Scientist: How does a small protein cover a surface that mixes greasy methionines with charged side chains? This site, on a UBC core domain-containing protein from Suessiales, has a helix rich in methionine and arginine beside a strand and loop bearing acidic residues.

The target sequence is: MVSSSSSQGSRQASQVLMREMRSLMALQGGDGDSKALEIEMVEDSLYHWSVKFAASAPHSSGLAAVVMDVMFPDSYPMAPPFIRVVRPRFLLHTGHITIGGSVCMQLLTPSGWLPSVSLENVFVSIRSEMIEGGGRIDFANSSRDYSVAESKEAFKRVAQRYGWMNT

The starting minibinder is: ERWRLVGFVDLPLDGNRPLSALIFESPDGRKLFYLVLVYNDDDDDDDDIYRFDFVRDLDTGSFRFVRVRKLV

Structure prediction before any mutation:
Amino acid sequence: MVSSSSSQGSRQASQVLMREMRSLMALQGGDGDSKALEIEMVEDSLYHWSVKFAASAPHSSGLAAVVMDVMFPDSYPMAPPFIRVVRPRFLLHTGHITIGGSVCMQLLTPSGWLPSVSLENVFVSIRSEMIEGGGRIDFANSSRDYSVAESKEAFKRVAQRYGWMNT
Amino acid sequence: ERWRLVGFVDLPLDGNRPLSALIFESPDGRKLFYLVLVYNDDDDDDDDIYRFDFVRDLDTGSFRFVRVRKLV
């Protein structure tokens, strides 16, 4: 959306994203007293968030703070966001995190996405998958962030393996 | 630049649909902006979104209004 007024989808997506941010803040006490999630807007874009799962996040056994990058399509909520871990790196084959840091969940694919699902439920599901997948930090490489490029490549390979890339 | 979401305010300006303002702060705490949904009487469900920018006034320690602009 460059500044032309094909704005009904993008405008509506922006409203939905603002309401989702408000809901996320309200569920955490409204004024940030007890934060399980820290949200930052990246490059002044409602469509690009940095989300940190705080170290005090409930049910977070064996995981430290995890920084996620969340990129929303212009058609949100009709299409899923692309969600990836930025840091720390996970040991391979743990936590349902791909070799490139993308989140390997059917919910986050076109075939499995439900437009009515809240972002709170999405984030809770990601944490649950990390725990169920035995997620563990790769301490030897924990100072080296995942890149966007390796995340997208890994997600593409996983989606191909499960037949999720068909458009 | 990264902006931390630090809070929100619900503003019952029209009484029927409360408006919401999201509050964002720069990492150094010197800048702040609000994103505000504003009810549009003539439009069914398409609220307008405005951004209000503020900077910290070093003399008073309060935030001083800089500008407002309508986003989409």

Colleague: It has to bury the methionines while leaving the charges with partners or water. All the structures and changes in binding here come from computation, not measurement. The binder lays a sheet across the helix, and its first strand makes backbone hydrogen bonds with the target's Ile39 and Met41. Each step starts from the best design so far and is compared with it.

Scientist: Take arginine 51 to histidine. In the binder's fourth strand, that arginine forms a salt bridge with the target's Asp44.

Colleague: The variant underperforms in silico, so arginine stays. Histidine finds no lasting contact with the target. It is shorter and usually uncharged, which probably leaves it unable to pair with the aspartate.

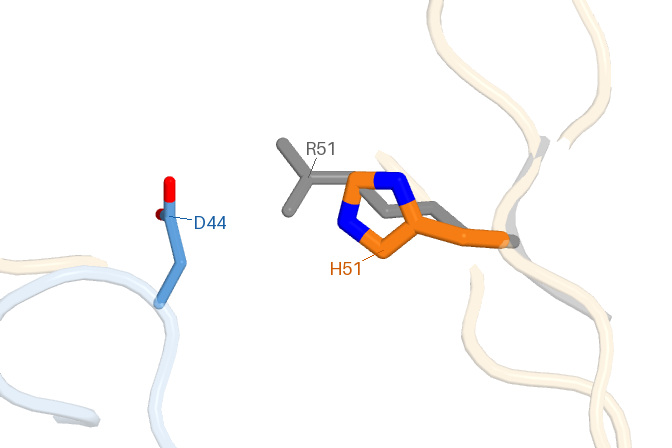
Arginine 51 to histidine near the target's Asp44, with the old side chain in gray, the new one in orange and target residues in blue. Here and below, any dashes link polar atoms that lie close in one sampled model; the description keeps to bonds found in a majority of the models.

Scientist: What about phenylalanine 8 to tyrosine? This first-strand ring rests on the target's Arg22, Met25 and Ala26.

Colleague: The two designs come out about level, and phenylalanine is kept. Tyrosine covers the same helix residues, suggesting that the ring does the work and the hydroxyl adds little.

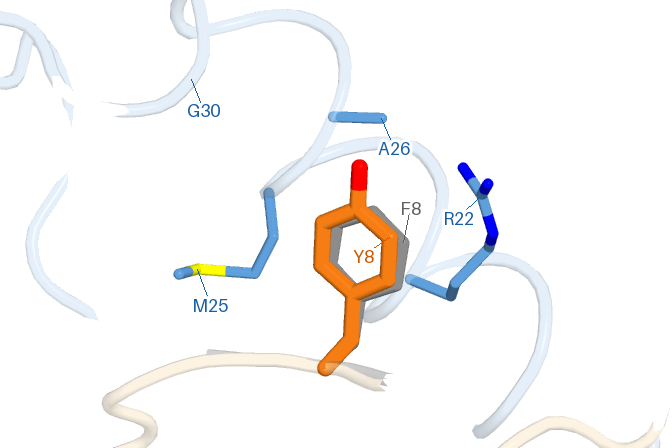
Phenylalanine 8 to tyrosine, with the target's Arg22, Met25, Ala26 and Gly30.

Scientist: Next come serine 20 to isoleucine and valine 72 to phenylalanine. The serine, in the second strand, only grazes the target's Met18 and Arg22. The valine ends the fifth strand and lies against the target's Arg11.

Colleague: This pair outperforms the starting design in silico, and both replacements are carried forward. The binder's Ile20 now leans on the target's Arg22, while its Phe72 covers the target's Ser10 as well as Arg11. Arginine has a hydrocarbon stem beneath its charged tip, so larger nonpolar neighbours plausibly bury more of it. The binder's Arg4 also eases away from the target's Glu40. Since the replacements arrive together, neither can take the credit alone.

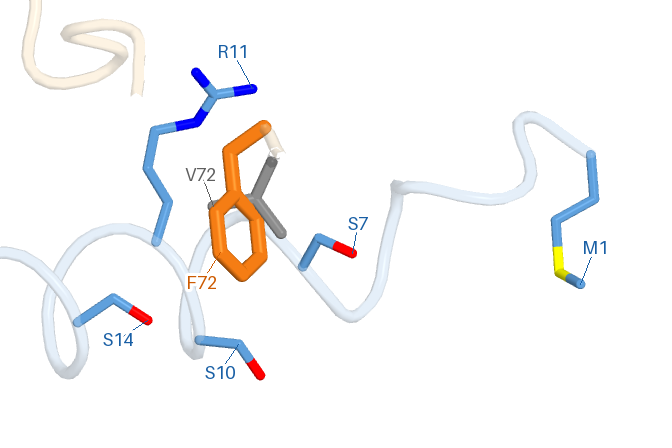
Valine 72 to phenylalanine, with target residues including Ser10, Arg11 and Ser14.

Scientist: And aspartate 46 to glycine? This binder loop residue touches the target's Arg11 and makes a backbone hydrogen bond to it.

Colleague: Predicted binding hardly moves, so aspartate remains. Glycine gives up the packing but keeps the hydrogen bond, which suggests the side chain contributes little.

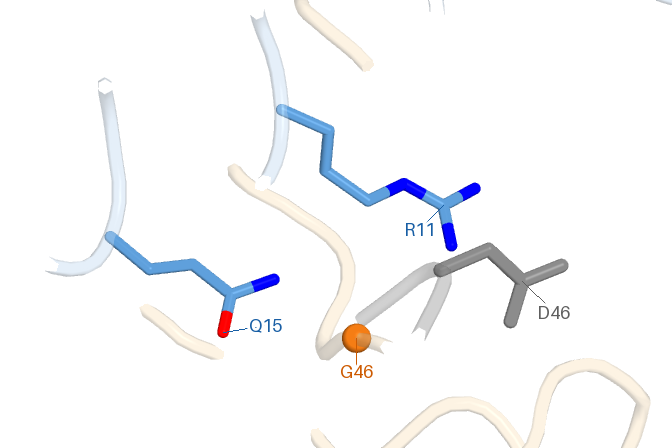
Aspartate 46 to glycine, beside the target's Arg11 and Gln15.

Scientist: Consider leucine 37 to proline with aspartate 45 to glutamate. The third-strand leucine sits against the target's Gln15, Met18 and Arg19, while the loop aspartate has no stable partner on the target.

Colleague: That combination underperforms by a wide margin in silico and is dropped. Proline only brushes the target's Met18, and the glutamate stays unengaged. The binder's Asp46 and Asp47 lose their backbone hydrogen bonds to the target's Arg11, although its Arg4 returns to the target's Glu40. Proline lacks an amide hydrogen and restricts the backbone, so a distorted strand is a reasonable guess, but this step doesn't separate the replacements.

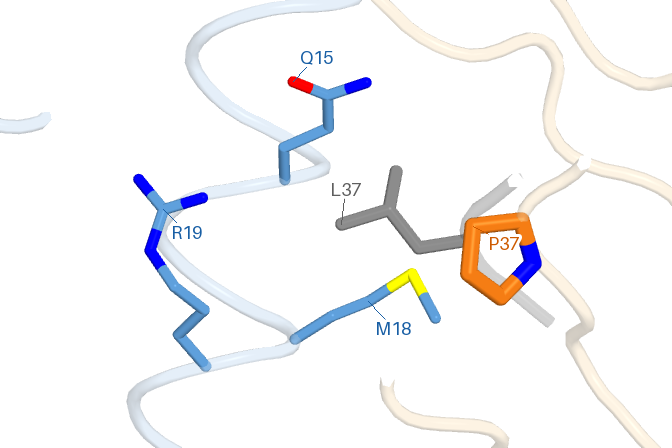
Leucine 37 to proline, facing the target's Gln15, Met18 and Arg19.

Scientist: How about isoleucine 20 to aspartate with valine 36 to isoleucine? The binder's Ile20 rests on the target's Arg22, and its third-strand Val36 scarcely reaches the target's Met18.

Colleague: In silico it underperforms the best design so far, and neither is kept. The aspartate forms a salt bridge with the target's Arg22, the new isoleucine remains marginal, and the binder's Arg4 again meets the target's Glu40. The salt bridge may not repay the lost packing and the cost of taking water from a carboxylate, though the other replacement could also be responsible.

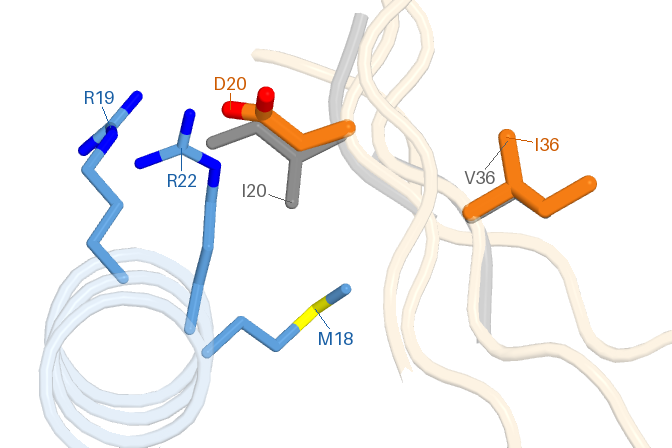
Isoleucine 20 to aspartate and valine 36 to isoleucine, with the target's Met18, Arg19 and Arg22.

Scientist: What does leucine 37 to asparagine do? That is the same leucine, against the target's Gln15, Met18 and Arg19.

Colleague: It performs about equally, and leucine stays. Asparagine holds on to the target's Met18 alone, and the binder's Asp46 loses its backbone hydrogen bond to the target's Arg11. Leucine's wider contacts thus seem dispensable, which fits the idea that proline troubles the backbone.

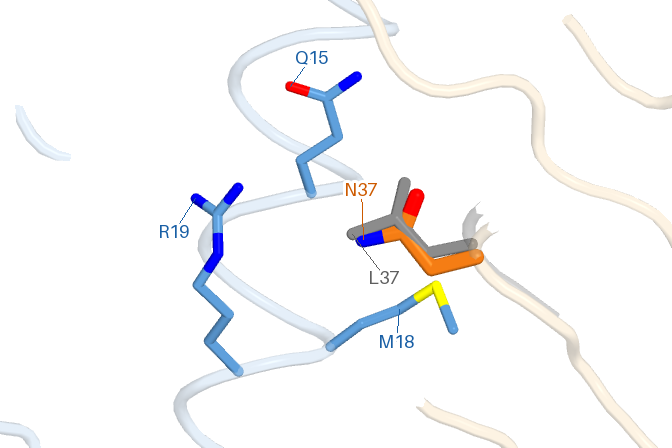
Leucine 37 to asparagine, alongside the target's Gln15, Met18 and Arg19.

Scientist: Now glutamate 1 to aspartate. The binder's first residue shares a backbone-to-backbone hydrogen bond with the target's Glu43.

Colleague: The prediction is essentially a tie, leaving glutamate in place. Aspartate makes the same bond, which needs no particular side chain. The binder's Asp47 loses its backbone bond to the target's Arg11, at no evident cost.

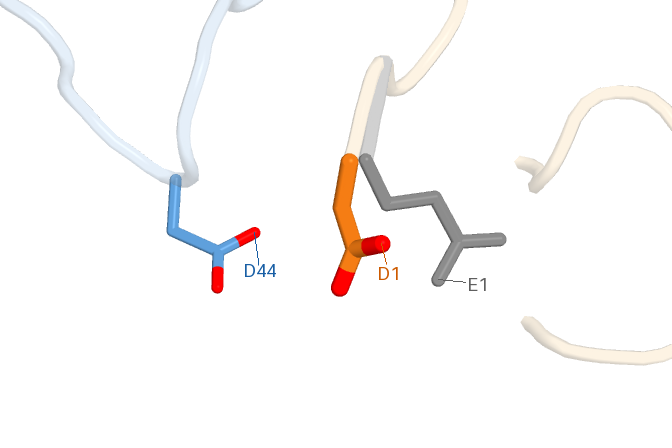
Glutamate 1 to aspartate, near the target's Asp44.

Scientist: And glutamate 1 to alanine, which removes the charge beside that bond to the target's Glu43?

Colleague: Alanine roughly matches glutamate in silico and isn't adopted. The backbone bond persists, so the charge appears unimportant.

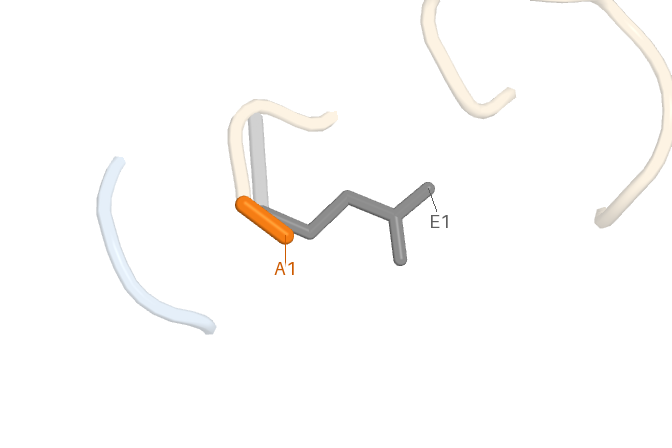
Glutamate 1 to alanine, with no target residue close enough to draw.

Scientist: What happens with phenylalanine 24 to tyrosine? This second-strand ring lies on the target's Met21 and Met41.

Colleague: Tyrosine underperforms heavily in silico, so phenylalanine is retained. The ring still touches both methionines, but its surroundings shift. The binder's Trp3 loses its hydrogen bond to the target's Asp44, and its Leu5 stops packing against the target's Ile39. New contacts, from the binder's Arg2 to the target's Val42 and Ser50 and from its Phe33 to the target's Asp44, don't compensate. Probably the hydroxyl is hard to accommodate in this greasy spot and disturbs the neighbouring strand.

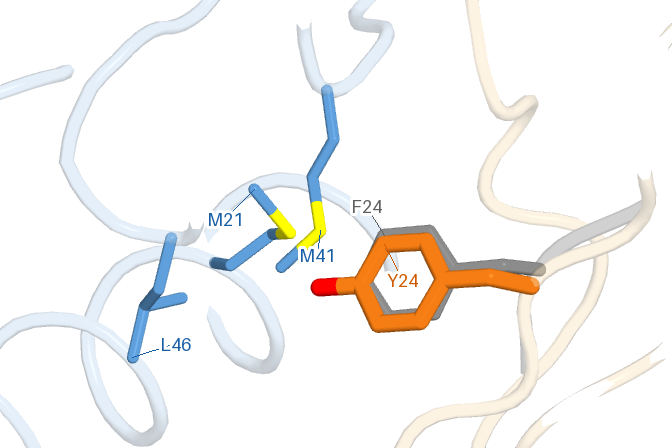
Phenylalanine 24 to tyrosine, among the target's Met21, Met41 and Leu46.

Scientist: Then aspartate 47 to phenylalanine. The fourth-strand aspartate makes backbone hydrogen bonds to the target's Arg11 and Gln15.

Colleague: This outperforms the best design so far in silico and takes its place. Phenylalanine keeps the backbone bond to the target's Arg11 and lays its ring against that arginine and Gln15. The binder's Tyr39 now touches and hydrogen-bonds to the same glutamine. The binder's loop also adjusts around the target's Arg11: its Asp45 gains a backbone bond, its Asp46 lets go, and its Asp48 loses a salt bridge. Covering those long target side chains seems worth more than the interactions surrendered.

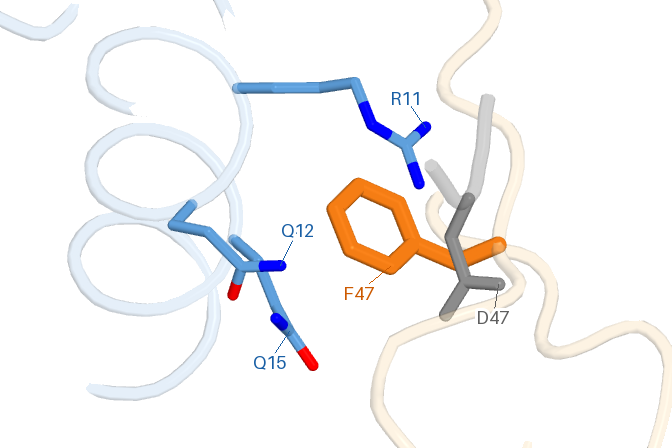
Aspartate 47 to phenylalanine, with the target's Arg11, Gln12 and Gln15.

Scientist: What of phenylalanine 63 to tyrosine? It sits in the binder's fifth strand, without any persistent target contact.

Colleague: There is no appreciable predicted difference, and phenylalanine stays. Tyrosine doesn't engage the target either, which probably explains the indifference.

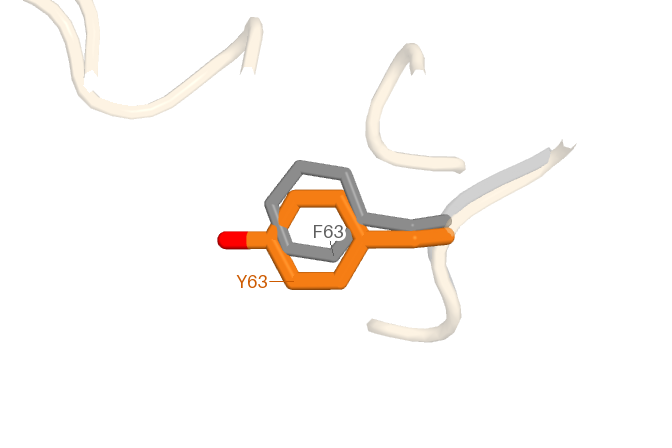
Phenylalanine 63 to tyrosine, with no target residue in drawing range.

Scientist: Take glutamate 1 to methionine with arginine 4 to lysine. The glutamate has its backbone bond to the target's Glu43, and the first-strand arginine just skims the target's Ile39 and Glu40.

Colleague: The pair performs on a par with the best design so far and is set aside. Methionine preserves the bond, and lysine is as peripheral as arginine, so little changes at the interface.

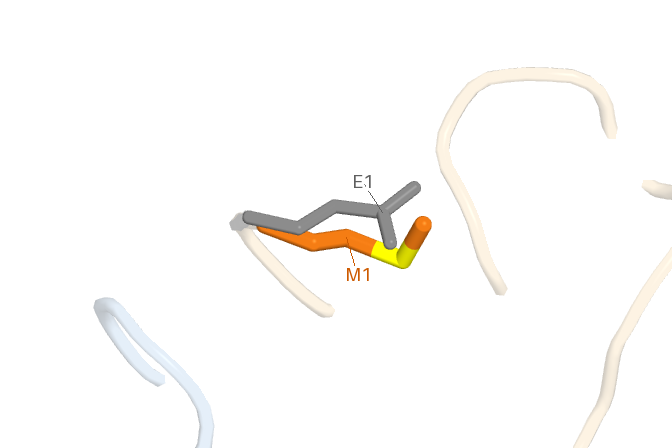
Glutamate 1 to methionine, with no target residue near enough to show.

Scientist: And glutamate 1 to aspartate with arginine 51 to phenylalanine? The old residues provide the backbone bond to the target's Glu43 and the salt bridge to its Asp44.

Colleague: Together they underperform in silico, and both are discarded. The backbone bond survives, but phenylalanine hardly reaches the target's Asp44, which pairs with the binder's Arg69 instead. The binder's Leu37 also slips off the target's Gln15. Since aspartate at position 1 is neutral in an earlier design, and histidine at 51 also underperforms, losing the binder's Arg51 is the likelier cause.

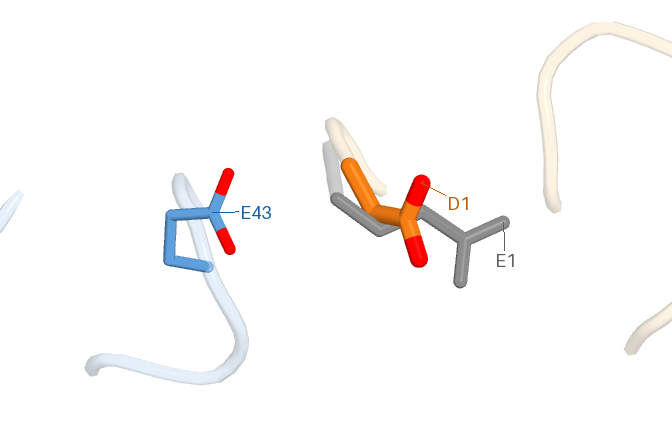
Glutamate 1 to aspartate, beside the target's Glu43.

Scientist: How do glutamate 25 to isoleucine and leucine 58 to proline fare? They lie in the binder's second strand and a loop, respectively, and neither holds a target contact.

Colleague: Computed binding is about unchanged, so neither goes forward. Both new residues stay clear of the target, while the binder's Arg4 settles against the target's Glu40. A loop outside the interface can plausibly absorb a proline.

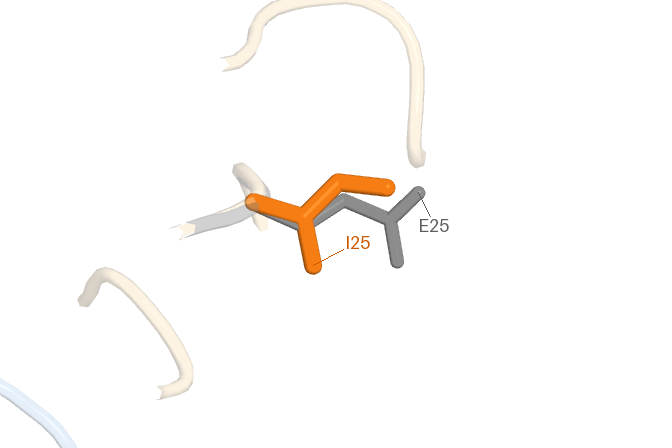
Glutamate 25 to isoleucine, with no target residue close enough to appear.

Scientist: What about glutamate 1 to methionine by itself, at that backbone link to the target's Glu43?

Colleague: It draws level in silico, and glutamate remains. Methionine keeps the link and adds further backbone hydrogen bonding to the same target residue, perhaps too exposed at the chain's end to matter.

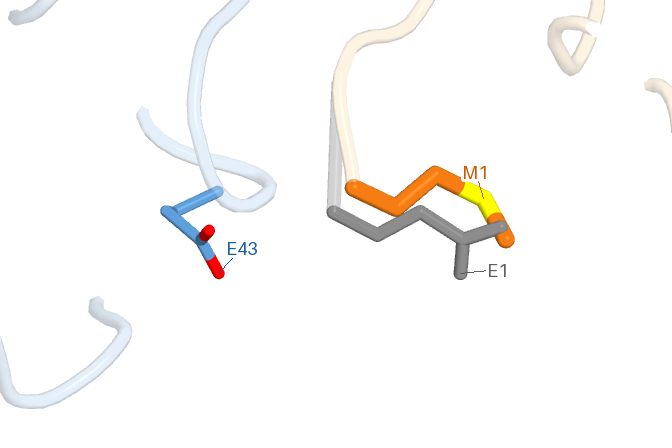
Glutamate 1 to methionine, next to the target's Glu43.

Scientist: Suppose glutamate 1 to methionine comes with aspartate 41 to valine. The glutamate bonds through its backbone to the target's Glu43, while the aspartate, in a binder loop, has no regular target partner.

Colleague: The design neither outperforms nor underperforms, and isn't kept. The backbone bond holds and valine finds no partner. The binder's Asp45 loses a hydrogen bond to the target's Gln12, apparently a minor one.

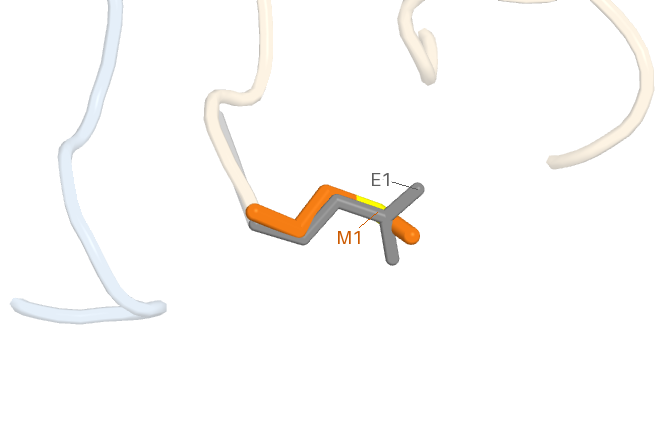
Glutamate 1 to methionine, without any target residue near enough to draw.

Scientist: And aspartate 45 to glutamate alone? This loop aspartate now has a backbone hydrogen bond to the target's Arg11, plus that bond to Gln12.

Colleague: Predicted performance is much the same, so aspartate stays. Glutamate loses those bonds and merely grazes the target's Arg11. The contacts don't explain why that costs so little.

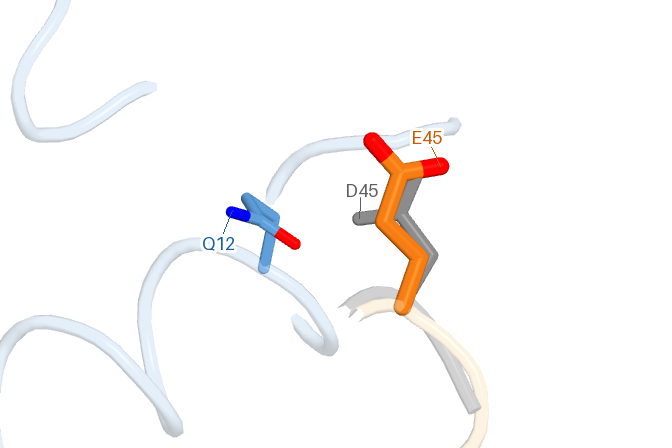
Aspartate 45 to glutamate, near the target's Gln12.

Scientist: Which design is best overall?

Colleague: The one carrying serine 20 to isoleucine, aspartate 47 to phenylalanine and valine 72 to phenylalanine. It far outperforms the start in silico, and its interface is predicted with confidence.

Its sequence is: ERWRLVGFVDLPLDGNRPLIALIFESPDGRKLFYLVLVYNDDDDDDFDIYRFDFVRDLDTGSFRFVRVRKLF

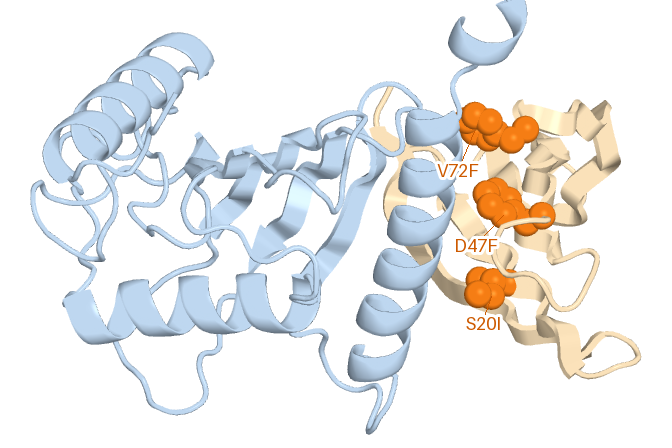
The whole final complex, with the target in pale blue, the binder in pale orange and the side chains that differ from the start as orange spheres.

Scientist: So what does this target want from a binder?

Colleague: The predictions favor a nonpolar sheet face over the target's Met18, Met21, Met25 and Met41. Here the binder supplies it through Leu5, Phe8, Leu22, Phe24, Phe33, Leu35 and Ile49, though most of these are never varied. Alongside that face, the first strand pairs with the target's backbone, and arginine is preferred at binder position 51, opposite the target's Asp44.

They also favor bulky nonpolar side chains against the helix's long polar residues: the binder's Phe47 on the target's Arg11 and Gln15 and, judged as a pair, its Ile20 and Phe72 on the target's Arg22 and Arg11.

On the binder, they argue against a hydroxyl on the ring at 24, although one is tolerated at 8, and against giving up Arg51. Proline at 37 and aspartate at 20 look unfavorable too, though each appears only with a second replacement. The replacements tried at position 1, in the loops and away from the interface offer no clear predicted gain.